Biochemist: The target is alpha-ribazole phosphatase from Chitinophaga, and the binder is a 77-residue minibinder.
Target sequence: MELYFVRHAKPEIAPGTCYGQLDVPLAAGYSAIHDEIFASLGQVDKVYTSPLQRCLLLASHLSAAYVADERLKELNFGEWEGMKWEEIDRALMDHWGAHYISSGPPAGESLQDLVNRLDAFLKDLVVSEKVVIVTHAGVIRAARHLLEGKALNEIMAEKINYGGIYTFNLL
Starting binder sequence: MKLEDLPLEEKKKVGKEIIEKYAKKYEETGAAESAMEVYNSSRILVKAAAYENDKEALKELIKISDKYGKKILDELG

Co-folded model of the target and the binder:
């Protein structure tokens, strides 16, 4: 099975704003990026997507029969969602930066929580020849951990580009 | 050995070197880890500048930490 993870196009949000699972819209010009992604992927058997609008718009462009799944959402940043950098408590931010694998933002998720829900999704995945998952940067980093065996402390080193396509081969 | 565990003068020297190295690496690669290295090191040096009552260093280090804290939020969303 060829498995393709695709990050949504650039969102419309002020720089330095925490958004996680906040349902932000796409920035202007996303249609051209969606056309490029469609052309690159070719024909696919299944499209799964995060239910957030920045993913749904791409998924609907790729397939009339996409399947939304809540487990494909970005990390839940809890009380920090919608806050600008200046509004986030520095001591809590420093603690999270040092412990993000096992600890989440207030009322949010840890990296391990995100990994666990992606693992559950992948275990429920129906095998097909070519599967596309439209999702977010944190989920794609977690996929490298689960599917390529990268350590959790190593996955933050990788740049995940807007509209980027990341391929995994499964038996 | 962690940066925060160094003697004050060595901490300032090594911390500045880490910030310069990883700020350059971030500008070249966009990797979230590089921005986190700059952020974490600048926060340690903010505490050092505050301890010494070095107001000019404190201003500059807070500006650096704020810049890269915002970059972390942009890279992780």
């Amino acid at each position: 099975m060829e498995l393709y993870f695709v990050r949504h196009a650039k969102p419309e949000i002020a720089p330095g704003t925490c958004y996680g699972q906040l349902d932000v819209p796409l920035a202007a010009g996303y249609s051209a990026i969606h056309d490029e992604i469609f052309a690159s992927l070719g024909q696919v058997d299944k499209v799964y997507t995060s239910p957030l609008q920045r993913c749904l718009l791409l998924a609907s462009h790729l397939s009339a029969a996409y399947v939304a799944d809540e487990r494909l959402k970005e990390l839940n940043f809890g009380e920090w969602e919608g806050m600008k950098w200046e509004e986030i408590d520095r001591a809590l931010m420093d603690h999270w930066g040092a412990h993000y694998i096992s600890s989440g933002p207030p009322a949010g998720e840890s990296l391990q929580d995100l990994v666990n829900r992606l693992d559950a999704f992948l275990k429920d995945l129906v095998v097909s020849e070519k599967v596309v998952i439209v999702t977010h940067a944190g989920v794609i980093r977690a996929a490298r951990h689960l599917l390529e065996g990268k350590a959790l402390n190593e996955i933050m080193a990788e740049k995940i580009n807007y509209g980027g396509i990341y391929t995994f081969n499964l038996l | 050995m962690k940066l925060e565990d160094l003697p004050l003068e060595e901490k300032k020297k090594v911390g500045k070197e880490i910030i310069e190295k990883y700020a350059k690496k971030y500008e070249e690669t966009g990797a979230a880890e590089s921005a986190m290295e700059v952020y974490n090191s600048s926060r340690i040096l903010v505490k050092a500048a505050a301890y010494e009552n070095d107001k000019e260093a404190l201003k500059e280090l807070i500006k650096i930490s704020d810049k890269y804290g915002k970059k972390i939020l942009d890279e992780l969303g």
All structures and outcomes here are computed, not measured: a change in binding means a change in how favorably a structure prediction model rates the variant's interface.

Take Lys70 to Leu first. Lys70 sits in the binder's third helix. What does it do there, and what happens when it becomes leucine?

Structural biologist: In the template, Lys70 lies against the target's Gly16 and Trp85 and forms a salt bridge with the target's Glu86. The leucine variant is expected to be a weaker binder, so the template stays as it is. The model doesn't settle on a position for the new side chain, so no replacement contacts can be read with confidence. A likely factor is that leucine is purely greasy, whereas lysine ends in a charge.

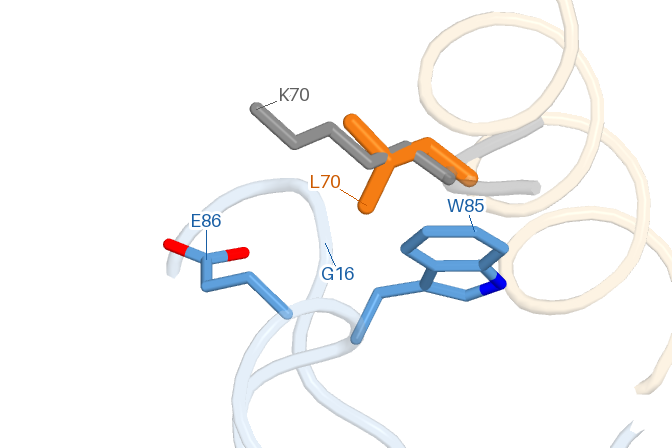
Close-up of Lys70 to Leu, with the old side chain in gray, the new one in orange and the target's Gly16, Trp85 and Glu86 in blue. Only one of the repeated predictions is pictured each time, with dashes for its possible hydrogen bonds; some don't hold up in repeat predictions, and the text doesn't count them.

Biochemist: Next, two changes together in the same helix: Leu73 to Val and Leu76 to Ile. What were those leucines touching?

Structural biologist: Leu73 packs against the target's Gly16, Cys18, Trp85 and Ile88, while Leu76 covers the target's Trp96 and Met156. With both changed, predicted affinity is essentially level with the template, and neither change is carried forward. The new side chains aren't placed with confidence. Still, valine and isoleucine are greasy like leucine, which may be why so little is lost. Because the two were changed together, small opposing effects could also be hidden.

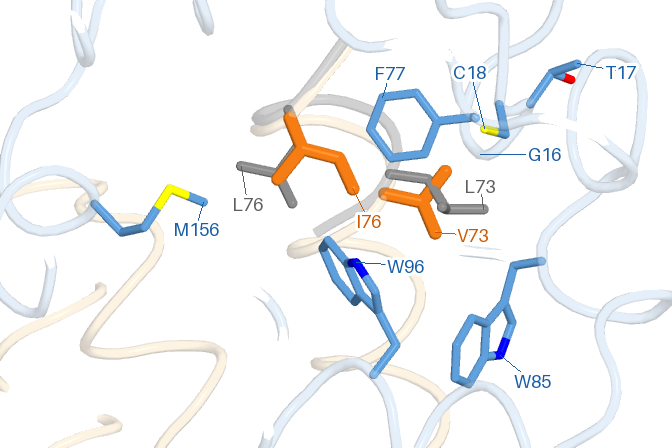
Close-up of Leu73 to Val and Leu76 to Ile, with the target's Gly16, Thr17, Cys18, Phe77, Trp85, Trp96 and Met156.

Biochemist: Now Gly69 to Asn, also in the third helix. Glycine has no side chain, so does it matter to the target at all?

Structural biologist: It only grazes the target's Trp85. Even so, the predicted effect of asparagine is negative, and glycine stays in the template. The model is unsure where the asparagine goes. One plausible reading is size: a bulkier, polar side chain may be hard to fit so near the broad ring of Trp85.

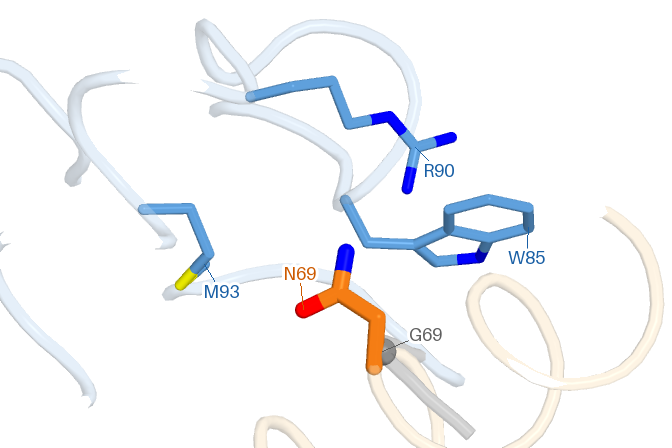
Close-up of Gly69 to Asn, with the target's Trp85, Arg90 and Met93.

Biochemist: What about the binder's very last residue, Gly77 to Ser? It lies in a loop after the third helix.

Structural biologist: Gly77 makes only faint contact with the target's Arg7, His8, Tyr19, Arg54 and Glu74. The serine variant is expected to be a much stronger binder, and it becomes the template. Ser77 packs against the target's Cys18 and Phe77, its side chain hydrogen-bonds to the backbone of the target's Tyr19, and its own backbone pairs with that of the target's Gly20. Nearby, the backbone of the binder's Glu75 gains a hydrogen bond to the target's Arg141. The likely reason is that serine brings a small polar group where glycine had none.

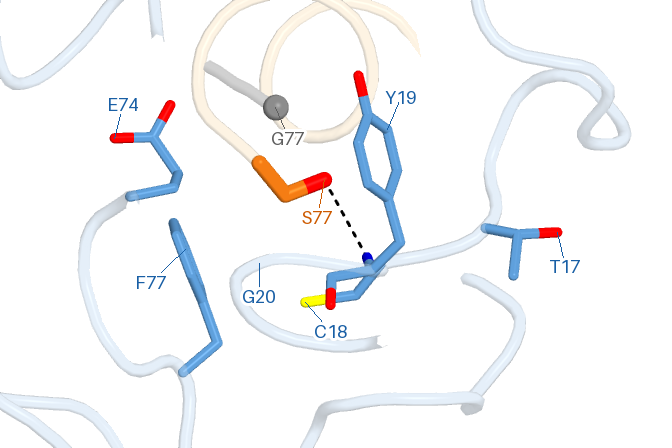
Close-up of Gly77 to Ser, with the target's Thr17, Cys18, Tyr19, Gly20, Glu74 and Phe77.

Biochemist: With Ser77 in place, consider Ala31 to Leu. Ala31 is in the loop just before the second helix. Could a larger greasy side chain cover more of the target?

Structural biologist: Ala31 rests on the target's Ala157, one small residue against another. With leucine, predicted affinity is lower, and alanine stays. Leu31 leans on the target's Glu158 and Lys159 instead, and the backbone hydrogen bond from the binder's Glu75 to Arg141 disappears. Leucine's greasy bulk is probably a poor match for two charged neighbors.

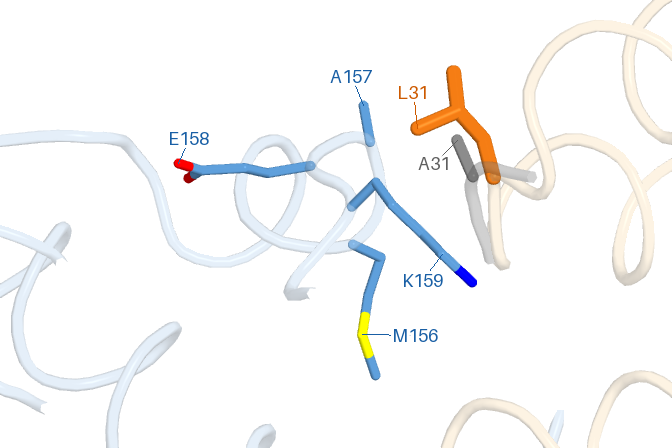
Close-up of Ala31 to Leu, with the target's Met156, Ala157, Glu158 and Lys159.

Biochemist: Then a pair in the first helix, Lys11 to Arg and Glu20 to Lys. Does either residue reach the target?

Structural biologist: Neither has a lasting contact with it. The variant is predicted to bind about as well as the template, which is left unchanged. Arg11 and Lys20 don't touch the target either. Lys11 to Arg keeps the charge while Glu20 to Lys reverses it, and at this distance from the interface neither seems to matter much.

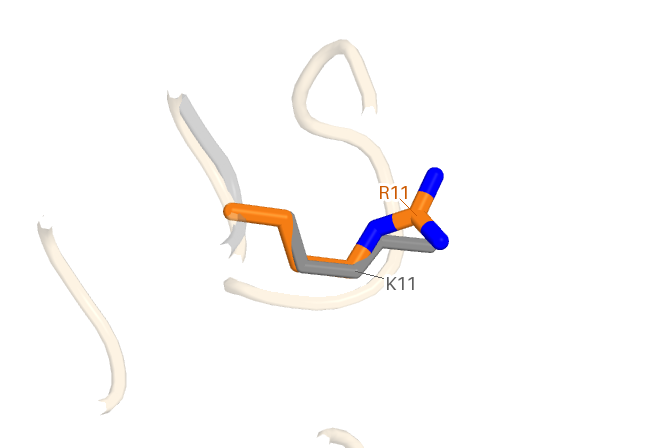
Close-up of Lys11 to Arg, where no target residue is close enough to be drawn.

Biochemist: Asn40 to Arg, in the second helix?

Structural biologist: Asn40 has no steady partner on the target. Changing it to arginine leaves predicted affinity roughly where it was, so asparagine is kept. Arg40 finds no steady partner either. The binder's Leu73 does pick up packing on the target's Gly16, without any clear benefit.

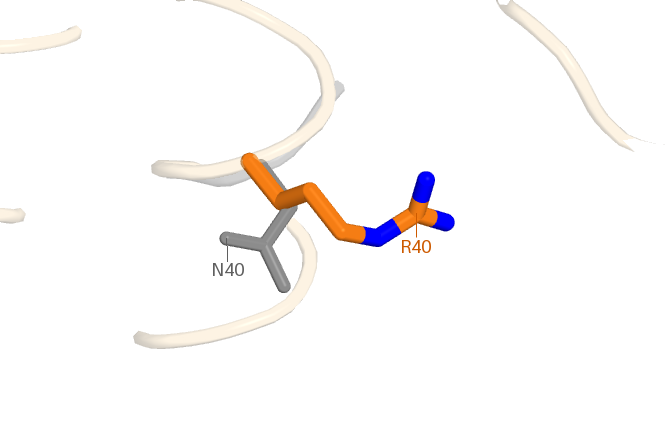
Close-up of Asn40 to Arg, where no target residue is close enough to be drawn.

Biochemist: Now two changes at once: Ala32 to Pro, where the second helix begins, and Glu60 to Lys in the third helix. What do the old residues contribute?

Structural biologist: Ala32 shares a backbone-to-backbone hydrogen bond with the target's Met156; Glu60 has no steady contact. The predicted effect of the pair is positive, and both changes enter the template. That happens even though Pro32 gives up the hydrogen bond and merely brushes the target's Arg141, Met156, Glu158 and Lys159. Lys60 touches nothing on the target. Elsewhere, the binder's Met36 now packs on Met156 and its Arg43 on the target's Arg90, while Glu75 again loses its bond to Arg141. These shifts don't clearly explain the gain, and it can't be divided between the two changes.

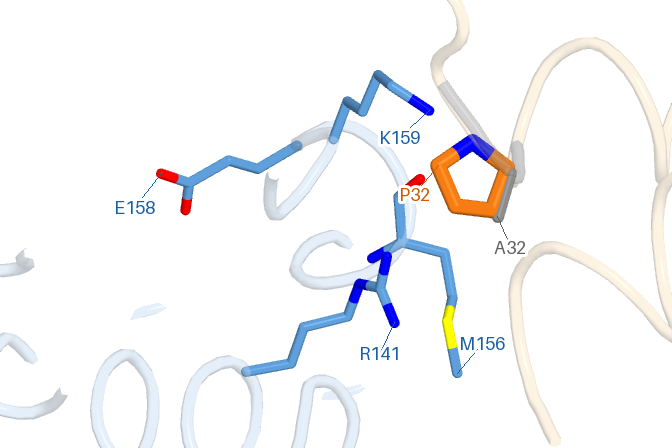
Close-up of Ala32 to Pro, with the target's Arg141, Met156, Glu158 and Lys159.

Biochemist: From that template, Pro32 to Phe together with Lys70 to Glu. One adds an aromatic ring, the other reverses a charge. How does that go?

Structural biologist: Recall that Pro32 has only light contacts, while Lys70 packs on Gly16 and Trp85 and pairs with Glu86. The double variant is expected to be a far weaker binder, so both original residues stay. Yet the new side chains do find contacts. Phe32 packs on the target's Tyr100 and Met156 and restores the backbone bond with Met156; Glu70 packs on Gly16 and Trp85 and hydrogen-bonds to Gly16's backbone. The cost appears among their neighbors: the binder's Met36 moves from Met156 to Gly97, Glu33 loses its packing on Ala157, and Asp66 loses its hydrogen bond to Trp85. The bulk of phenylalanine may be disturbing the fit, though this variant alone can't assign the blame.

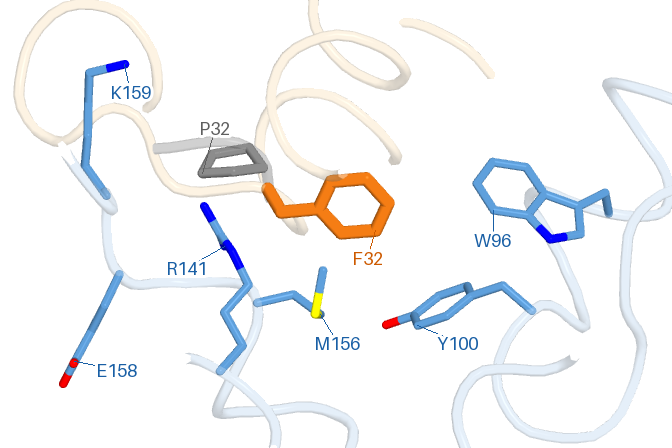
Close-up of Pro32 to Phe, with the target's Trp96, Tyr100, Arg141, Met156, Glu158 and Lys159.

Biochemist: Another pair: Asp66 to Arg in the third helix, and Ser77 to Ala at the end of the chain.

Structural biologist: Asp66 packs on and hydrogen-bonds to the target's Trp85, and forms a salt bridge with its Arg90. Ser77 has the contacts with Cys18, Tyr19, Gly20 and Phe77 described earlier. Predicted affinity is much lower with both changed, and the template keeps Asp66 and Ser77. Arg66 pairs with the target's Glu86 instead, while Ala77 packs only on Tyr19 and has neither of serine's hydrogen bonds. Reversing the charge beside Arg90 and removing a polar group could both hurt; the shares are unknown.

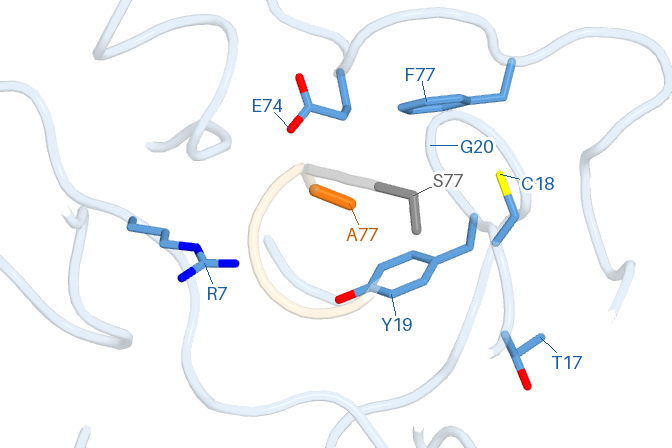
Close-up of Ser77 to Ala, with the target's Arg7, Thr17, Cys18, Tyr19, Gly20, Glu74 and Phe77.

Biochemist: Leu73 again, this time to Gln. It is similar in length but polar. Is that enough of a difference to matter?

Structural biologist: In the current template, Leu73 packs on the target's Cys18, Trp85 and Ile88. The glutamine variant is predicted to bind far more weakly, and leucine stays. No reliable position emerges for Gln73. The probable reason is polarity: glutamine's amide is poorly suited to a greasy patch, whereas valine, tried here earlier alongside Ile76, remained greasy.

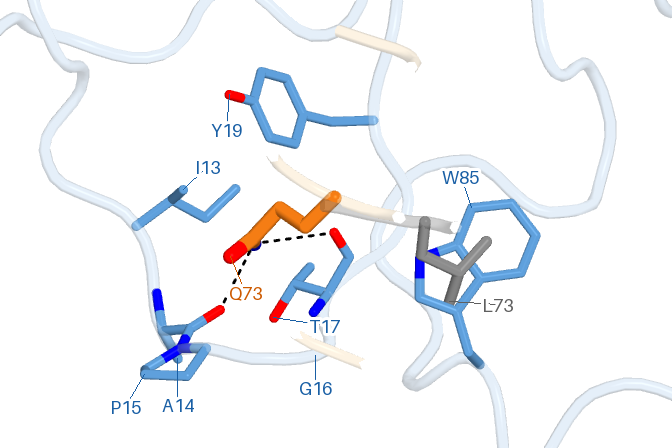
Close-up of Leu73 to Gln, with the target's Ile13, Ala14, Pro15, Gly16, Thr17, Tyr19 and Trp85.

Biochemist: Can we look at Lys70 to Glu alone? It should break the salt bridge with the target's Glu86.

Structural biologist: It does, and it places two negative charges near each other. Even so, the variant is expected to bind about as well as the template, which keeps lysine. Glu70 still packs on Gly16 and Trp85, and the binder's Glu75 gains packing on the target's Lys159. So the salt bridge seems less decisive than it looks; keeping a charged end and the packing may matter more. It also suggests that the large loss seen with Phe32 and Glu70 together came mostly with Phe32.

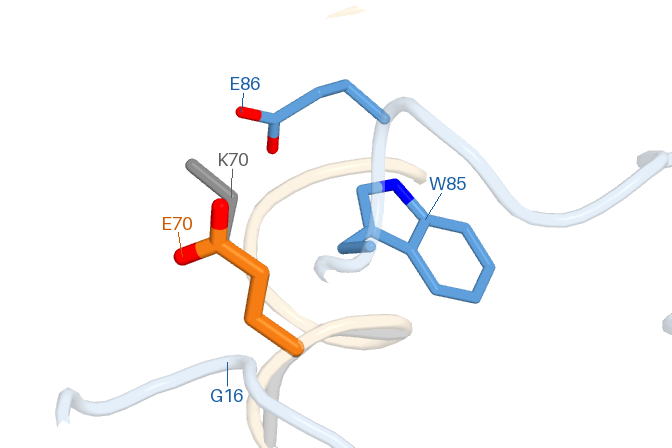
Close-up of Lys70 to Glu, with the target's Gly16, Trp85 and Glu86.

Biochemist: And Asn40 to Arg once more, now that Pro32 and Lys60 are in the template?

Structural biologist: Here Asn40 just grazes the target's Gly97. This time the predicted effect is positive, and Arg40 joins the template. The contacts don't explain it: Arg40 has no steady hold on the target, and the same change made no real difference in the earlier template. The benefit may depend on context, so it deserves caution.

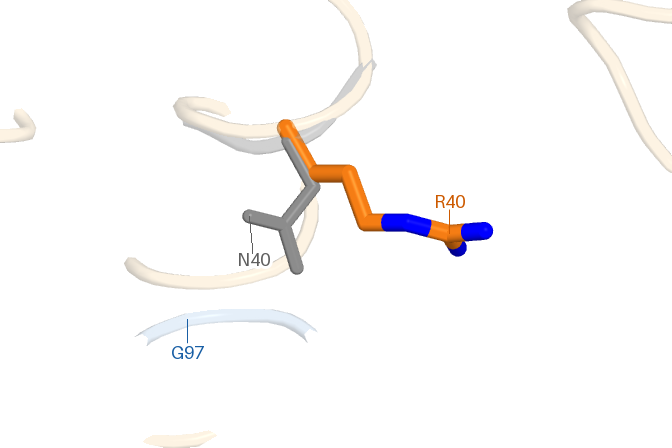
Close-up of Asn40 to Arg, with the target's Gly97.

Biochemist: Back to the start of the second helix, with Pro32 to Lys. Since proline only brushes Arg141, Met156, Glu158 and Lys159, is there room for a long, charged side chain?

Structural biologist: Apparently not a welcome one: the variant is expected to be a far weaker binder, and proline stays. Lys32 isn't placed with confidence. Lysine and phenylalanine differ in charge and character, but both are larger and more flexible than proline, so a compact residue probably suits this spot.

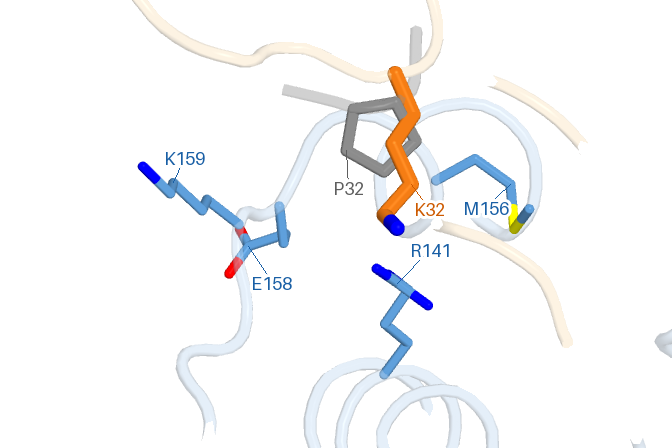
Close-up of Pro32 to Lys, with the target's Arg141, Met156, Glu158 and Lys159.

Biochemist: Ala31 to Val together with Asp74 to Pro, then. Asp74 is near the end of the third helix. What is at stake?

Structural biologist: Ala31 packs on Ala157. Asp74 packs on the target's Pro15, and its side chain hydrogen-bonds to the backbone of Gly16. Predicted affinity falls sharply with the pair, and neither change is kept. Val31 spreads over Ala157, Glu158 and Lys159, while Pro74 only packs on Gly16. The binder's Lys70 loses its packing on Gly16, and Asp66 its packing on Trp85. Proline's side chain can't replace aspartate's hydrogen bond, a likely contributor, but the two effects can't be separated.

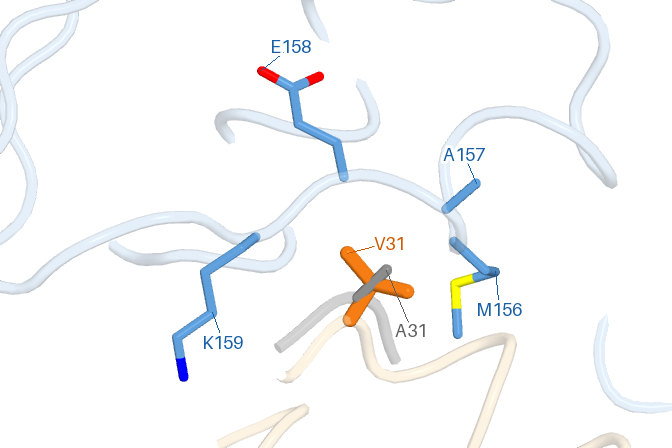
Close-up of Ala31 to Val, with the target's Met156, Ala157, Glu158 and Lys159.

Biochemist: So which design comes out on top?

Structural biologist: The best is the template as it now stands: the starting design with Gly77 to Ser, Ala32 to Pro, Glu60 to Lys and Asn40 to Arg. It is predicted to bind much more strongly than the start, and its modelled interface is confident.
Final binder sequence: MKLEDLPLEEKKKVGKEIIEKYAKKYEETGAPESAMEVYRSSRILVKAAAYENDKEALKKLIKISDKYGKKILDELS

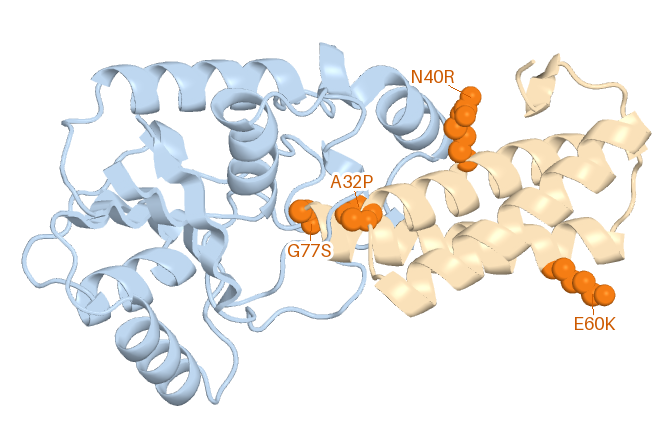
The whole final complex, with the target in pale blue, the binder in pale orange and the side chains that differ from the start as orange spheres.

Biochemist: What does this target want from a binder?

Structural biologist: The predictions favor a third helix that is greasy in the middle and polar around it. Position 73 should be greasy, to sit against the target's Cys18, Trp85 and Ile88; glutamine there is costly. Position 76 also faces greasy partners, Trp96 and Met156, and isoleucine seems tolerated. Position 70 favors a charged end that can still pack on Gly16 and Trp85: lysine and glutamate come out similar, leucine worse. Position 69 is best left as glycine.

At the chain's end, serine at 77 is the clearest gain, reaching Tyr19 and Gly20. Aspartates at 66 and 74 look valuable for their polar contacts with Trp85, Arg90 and Gly16, though each was replaced only alongside another change.

Around the start of the second helix, small and compact is favored: alanine at 31, where leucine does worse, and proline at 32, where lysine does much worse. Proline's own gain arrived together with Lys60, so its share is uncertain. Further along, Met36 on Tyr100 and Met156, Tyr39 on Trp85, Met93 and Asp94, and Arg43 paired with Asp94 also carry the modelled interface, but none of them was varied.

What to avoid, then, is bulk near Ala157 and Met156, polar groups in the greasy patch around Trp85 and Ile88, and the loss of the polar contacts along the target's 15 to 20 loop. Arginine at 40 is a tentative extra, because its predicted benefit appeared in only one of two templates.